Researcher: The target is a DUF2019 domain-containing protein from Hyphomicrobiales, possibly just one domain of it, with this sequence: MRSRASLIELDSTDALVEEFEKICLDQYECLLDRKIARYNRLVDKIIIILDELKLRSERQRLLPLLSHKNRQVRYQAAMATLLVAPARAKEALERLSKSHEFPQAADASIALDKLADGSFVPS

The starting design is a 90-residue minibinder: MNEGLKKLVLDKIEEKEELPEELAADMEAAENAIEFFQAVYRYIKREKKKAVAADDEEHLELLAELVDFMSDVYKQYRAEEGIGDFKYGQ

Predicted starting complex, target first:
């Protein structure tokens, strides 16, 4: 088999969105269980999916996940859609921040600060 | 979570008020940093609900200061734990 990037290129966009959701749900558990190494490997998988959706011009397909019941899915979907829908994504980050539901509230606050000061630029 | 970070959080909360019994119990029961942060954020959420219901702007301002402080403590925790983040715009 070729690289994971090659395997992702063969999957339908619906399959990529479903995999994104599954990865975010796994990350939610990793944060609770303090499985940091796994959490970081899952970040790498998210990047592969986001790069493929960008190539297909289909990142907007993640926008429905901004209202997902799981707050890690909402956080990651917001981060993933900042470039294609900045107003909606920032609003989702603001709602997470104001919810005070840890750790996503803290992650969202940090992301908003970095967006404001320019140390994080969406791509 | 190291004891220095715990002391900083306790000192910050106690600057303005006695440590509420329920929060103290949750913090004592916490077995790790995640549970400790969860206890503090639950406290913030409860107090914000009360402050909004009472239209207590001074209380809301104090809670906002605590939230900002907790964000800084969490950033330090993330760095210490090596939690990967914001690769999406690197």
């Amino acid at each position: 088999m070729r690289s994971r990037a090659s395997l992702i290129e063969l999957d339908s966009t619906d399959a990529l969105v479903e995999e994104f959701e599954k990865i975010c749900l796994d990350q939610y558990e990793c944060l609770l269980d303090r499985k940091i190494a796994r959490y970081n490997r899952l970040v790498d998988k998210i990047i592969i999916i986001l790069d493929e959706l960008k190539l297909r011009s289909e990142r907007q397909r993640l926008l429905p996940l901004l209202s997902h019941k799981n707050r890690q899915v909402r956080y990651q979907a917001a981060m993933a859609t900042l470039l294609v829908a900045p107003a909606r994504a920032k609003e989702a980050l603001e709602r997470l921040s104001k919810s005070h539901e840890f750790p996503q509230a803290a992650d969202a606050s940090i992301a908003l600060d970095k967006l404001a000061d320019g140390s994080f630029v969406p791509s | 979570m190291n004891e220095g970070l715990k002391k900083l959080v306790l000192d910050k909360i106690e600057e303005k008020e006695e440590l509420p019994e329920e929060l103290a119990a949750d913090m004592e029961a916490a077995e790790n940093a995640i549970e400790f942060f969860q206890a503090v954020y639950r406290y913030i959420k409860r107090e914000k609900k009360k402050a909004v219901a009472a239209d207590d702007e001074e209380h809301l301002e104090l809670l906002a200061e605590l939230v900002d402080f907790m964000s800084d403590v969490y950033k330090q925790y993330r760095a210490e734990e090596g939690i990967g983040d914001f690769k999406y715009g690197q």

How does it sit?

Modeller: The binder's third helix lies against the target loop carrying His100, Glu101 and Phe102. Its fourth helix meets the target helix bearing Asp107 and Ile110, and its tail rests Phe86 and Tyr88 on a largely hydrophobic surface around target Met79. All structures and binding effects here are computed predictions, not measurements.

Researcher: What does K87F do in the binder's tail?

Modeller: It is predicted to weaken binding. Lys87 only grazes target Asp44 and Ile47, whereas phenylalanine lies against target Met79, Lys114 and Phe120. However, the salt bridge from binder Lys45 to target Glu101 disappears, as does binder Ile44's contact with target His100. These distant losses may outweigh the new packing.

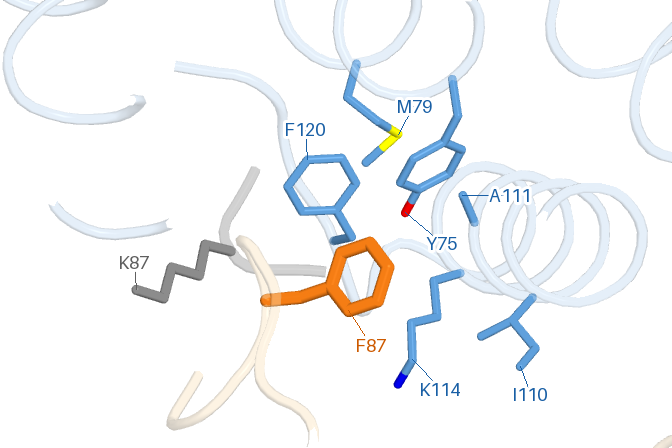
K87F near target Met79, Lys114 and Phe120, with the old binder laid onto the new pose, the old side chain gray, the new one orange and target residues blue. In every panel, a dashed line is a polar contact in that particular model; the text follows the consensus of the predictions, so the two can differ.

Researcher: And F37M, in the third helix?

Modeller: Predicted binding is weaker. Both side chains touch target Phe102, and binder Gln38 even gains a hydrogen bond to that residue's backbone. A flat, rigid ring probably suits this aromatic neighbour better than flexible methionine.

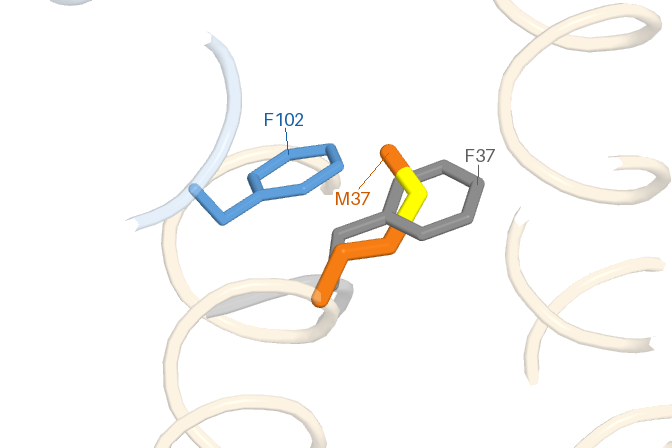
F37M beside target Phe102.

Researcher: How does Y88W fare in the tail?

Modeller: It is inferior by the score. Tyr88 sits against target Ile46, Ile47, Leu50 and Met79, hydrogen bonding to target Gln76 and, through the backbone, Ser123. Tryptophan reaches target Ala80 but gives up Ile47 and both bonds, so its extra bulk seems a poor trade here.

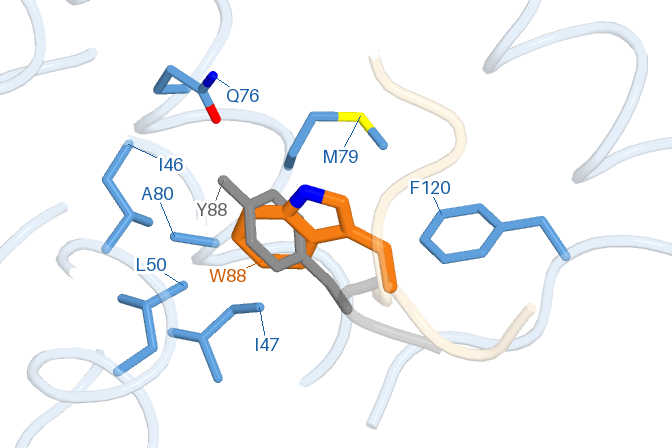
Y88W among target Ile46, Ile47, Leu50, Gln76, Met79 and Ala80.

Researcher: What about Q38E, in the third helix?

Modeller: This variant is predicted to bind more weakly. Glutamate touches target Phe102 as glutamine does, while the backbone hydrogen bond between binder Tyr88 and target Ser123 is lost. A negative charge beside a hydrophobic ring may be costly, though the contacts don't establish that.

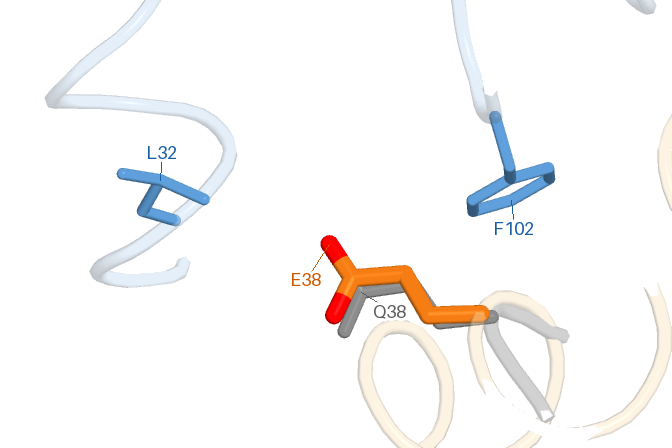
Q38E near target Leu32 and Phe102.

Researcher: What happens with V67S, in the fourth helix?

Modeller: The mutation is predicted to weaken binding. Val67 rests against target His100, whereas the smaller, polar serine has no lasting partner. Binder Ile44 also leaves His100, and binder Lys45 loses target Glu101. Binder Glu81 gains a salt bridge to target Arg34, apparently too little to offset the looser hold on that loop.

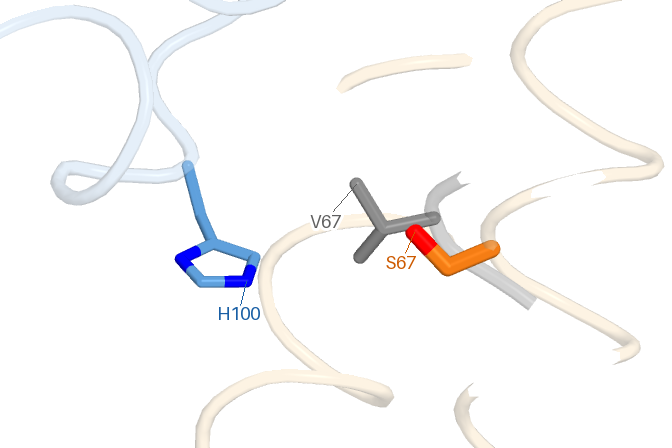
V67S beside target His100.

Researcher: And Y74F, further along that helix?

Modeller: Predicted binding is much weaker. Tyr74 nestles among target Phe102, Pro103, Ala106, Asp107 and Ile110, and hydrogen bonds to Asp107. Phenylalanine lacks the hydroxyl for that bond, a plausible cause, but this variant's placement is too uncertain to read its contacts.

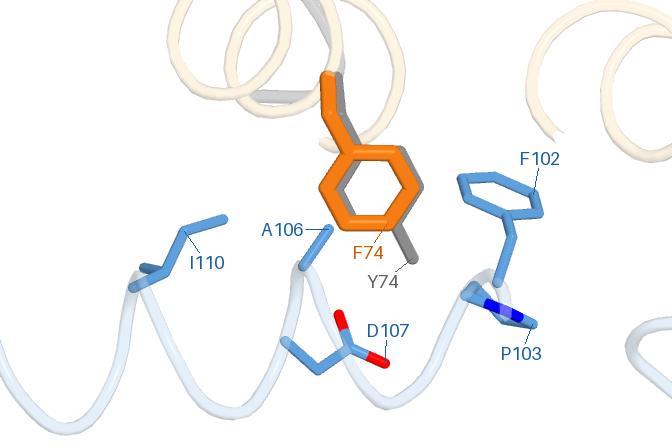
Y74F with target Phe102, Pro103, Ala106, Asp107 and Ile110.

Researcher: What does S71D do, in the same helix?

Modeller: It is predicted to strengthen binding, and becomes the running best. Serine only brushes target Ser109 and Ile110, and aspartate only brushes target Ala106 and Ser109. Elsewhere, binder Lys48 gains a hydrogen bond to target His100, while binder Gln38 leaves target Phe102. The mutated residue's own contacts don't explain the gain.

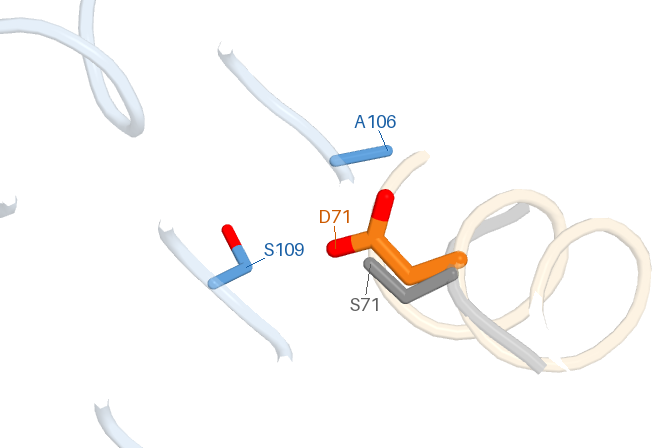
S71D near target Ala106 and Ser109.

Researcher: What if that aspartate then changes, with D71V?

Modeller: The variant is predicted to bind more tightly still, so Val71 is carried forward in the running best. Where aspartate hardly reaches the target, valine settles against its Ser109 and Ile110, plausibly because a branched, nonpolar side chain complements the isoleucine. Binder Lys45 also gains contact with target His100, binder Lys48 hydrogen bonds to the backbone of target Lys98, and binder Lys87 forms a salt bridge with target Asp44.

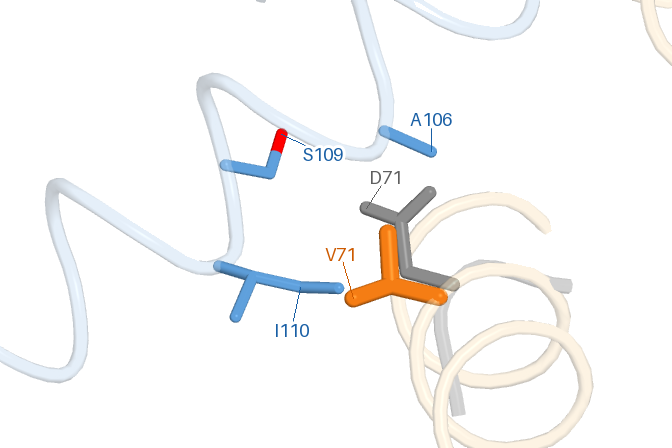
D71V with target Ala106, Ser109 and Ile110.

Researcher: How about N32L, in the loop before the third helix?

Modeller: It is inferior to the running best by the score. Asn32 lies against target Arg34, while leucine merely skims target Leu32. Binder Ile34 loses Arg34 too, and some tail contacts go. A polar residue may be the better neighbour for arginine.

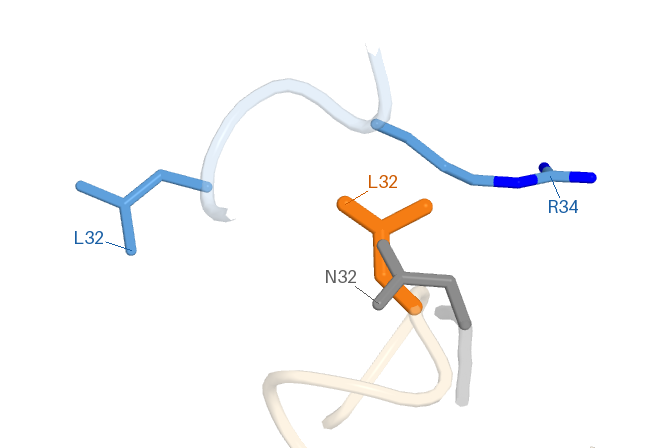
N32L near target Leu32 and Arg34.

Researcher: What does K87F do with Val71 in place?

Modeller: Predicted binding is essentially unchanged, and Lys87 stays. Lysine now lies along target Val43 and Ile47 and pairs with target Asp44. Phenylalanine exchanges these for target Met79, Ala111, Lys114 and Phe120, while binder Asp85 loses its hydrogen bond to target Tyr39 but escapes the like charge of target Asp107. The trades seem to cancel in this background.

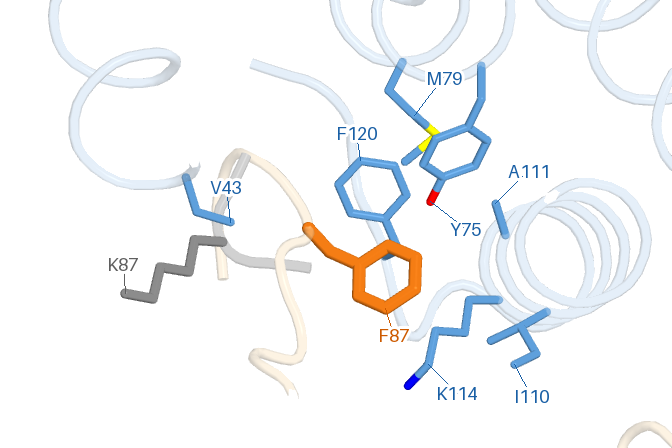
K87F with target Val43, Met79, Ala111, Lys114 and Phe120.

Researcher: And Y74F on the running best?

Modeller: It is predicted to weaken binding greatly. Phenylalanine keeps all of tyrosine's packing partners but lacks the hydrogen bond to target Asp107, and binder contacts with target Arg34 and His100 thin out. Since the mutation removes only the hydroxyl, that bond probably helps anchor the interface.

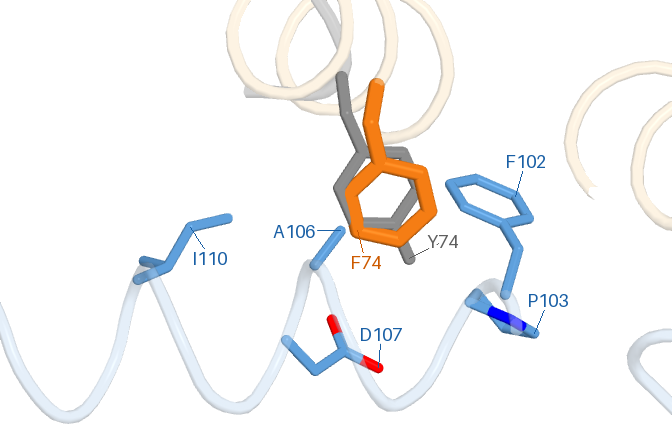
Y74F among target Phe102, Pro103, Ala106, Asp107 and Ile110.

Researcher: What about reversing the neighbouring charge with K75E?

Modeller: The score is about level, so Lys75 is kept. Both side chains touch target Ile110, and glutamate adds a salt bridge to target Lys114. Meanwhile, binder Tyr74 loses packing against target Asp107, and binder Tyr88 against target Leu50. Surface salt bridges compete with water, which may limit the benefit.

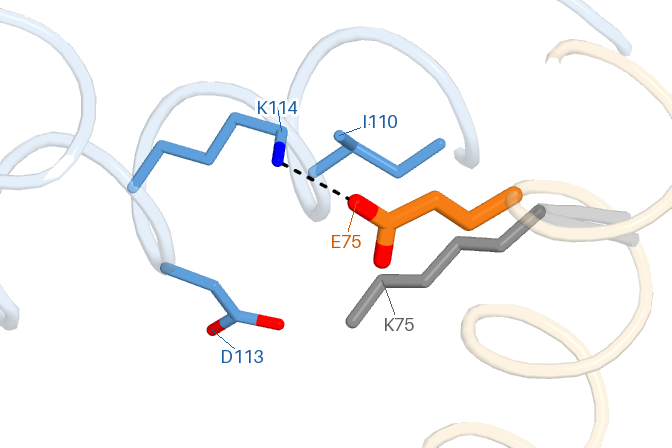
K75E near target Ile110, Asp113 and Lys114.

Researcher: How does R78K fare, also in the fourth helix?

Modeller: Predicted binding is weaker. Lysine preserves arginine's salt bridge to target Asp107, but binder Phe86 loses target Ala111 and Lys114, and binder Asp85 no longer rests on target Tyr39. Arginine's broader charged group may help seat the nearby tail.

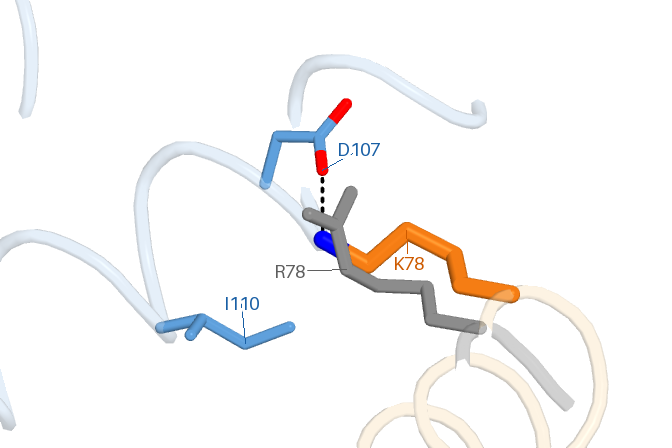
R78K beside target Asp107 and Ile110.

Researcher: And F37V, in the third helix?

Modeller: This variant is predicted to bind more weakly. Valine still touches target Phe102, while binder Tyr41 gains target Ala106 and binder Lys48 leans on target His100. No lost contact explains the result, but with methionine also falling short, the aromatic ring appears to matter.

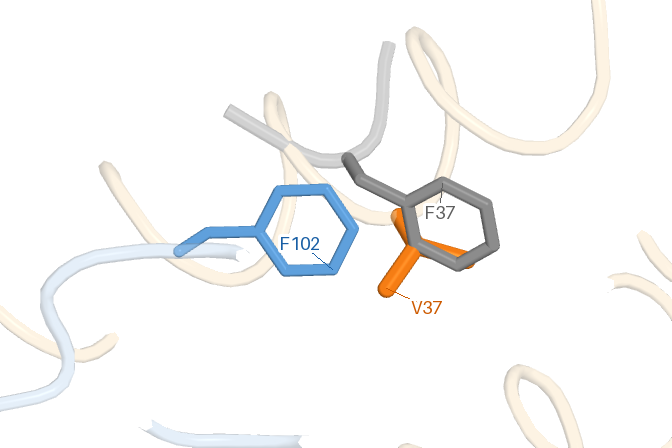
F37V beside target Phe102.

Researcher: What does F86S do in the tail?

Modeller: It is predicted to weaken binding. Phe86 spans target Met79, Ile110, Ala111 and Lys114, whereas serine touches only target Ile47, and the binder shifts. Binder Lys87 and Tyr88 find target Asp51, but binder Lys45 and Lys48 lose their bonds to target Glu101 and Lys98. The large hydrophobic ring likely holds the tail in register.

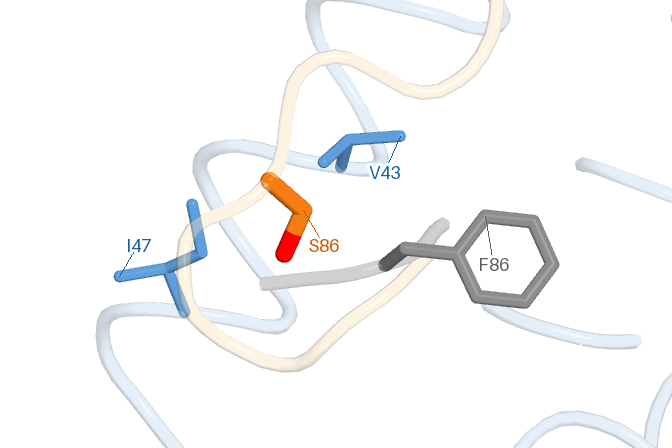
F86S near target Val43 and Ile47, with the old binder laid onto the new pose.

Researcher: What about E81F, at the end of the fourth helix?

Modeller: Predicted binding hardly changes, and Glu81 remains. Glutamate scarcely reaches target Ile36, while phenylalanine meets target Phe102. Binder Glu35 gains a salt bridge to target Arg34, but binder Asn32 and Ile34 lose that arginine, and binder Tyr74 loses target Pro103. The ring seems to rearrange contacts without net benefit.

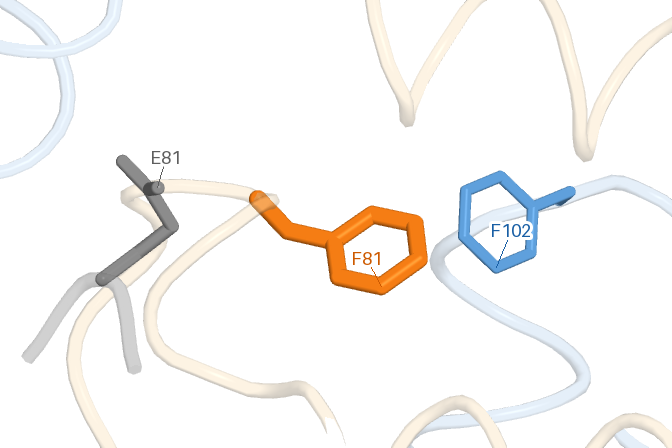
E81F near target Phe102, with the old binder laid onto the new pose.

Researcher: And Y88W with Val71 present?

Modeller: The two are comparable by the score, so Tyr88 stays. Tryptophan again gains target Ala80 and forfeits the hydrogen bonds to target Gln76 and Ser123, along with packing on target Ile47 and Phe120. Binder Asp85 also loses target Tyr39. The contacts don't explain why this background tolerates the swap.

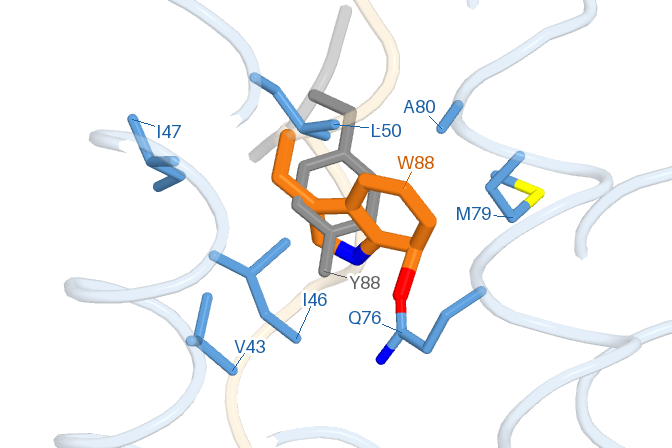
Y88W among target Ile46, Ile47, Leu50, Gln76, Met79 and Ala80.

Researcher: Which design comes out best overall?

Modeller: The one with valine replacing the original Ser71, reached through S71D and D71V. Its predicted binding is far stronger than the starting design's, and its interface is modelled with confidence. Its sequence is: MNEGLKKLVLDKIEEKEELPEELAADMEAAENAIEFFQAVYRYIKREKKKAVAADDEEHLELLAELVDFMVDVYKQYRAEEGIGDFKYGQ

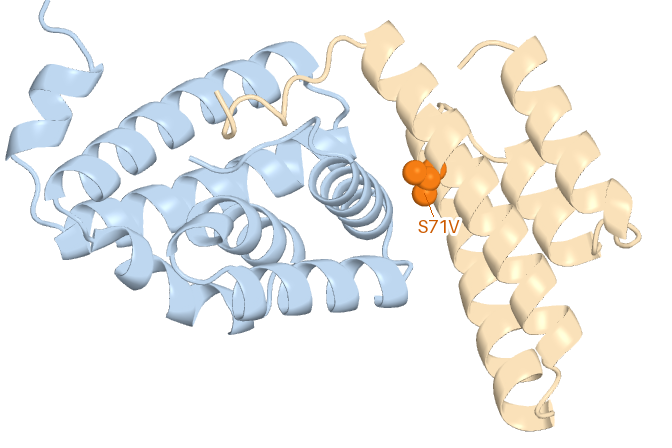
The final complex, with the target pale blue, the binder pale orange and the side chain that differs from the start as orange spheres.

Researcher: What does this target want from a binder?

Modeller: At the centre, the predictions favor tyrosine at binder position 74, whose hydroxyl can engage target Asp107, with arginine at 78 pairing with the same aspartate. Binder position 71 does best with a small, branched hydrophobe against target Ser109 and Ile110.

Around the target's His100 and Phe102, they favor an aromatic ring at binder position 37, uncharged glutamine at 38 and nonpolar valine at 67, with binder Lys45 and Lys48 supplying polar links. Asparagine at binder position 32 suits target Arg34. In the binder's tail, they favor a large hydrophobic ring at 86 and a tyrosine at 88 that both packs and hydrogen bonds.

Above all, the predictions argue against removing the hydroxyl of binder Tyr74, and also against replacing its hydrophobic anchors with serine. Larger rings at binder positions 81, 87 and 88, or a reversed charge at 75, bring no predicted gain, so a new contact is best judged alongside what the rest of the interface loses.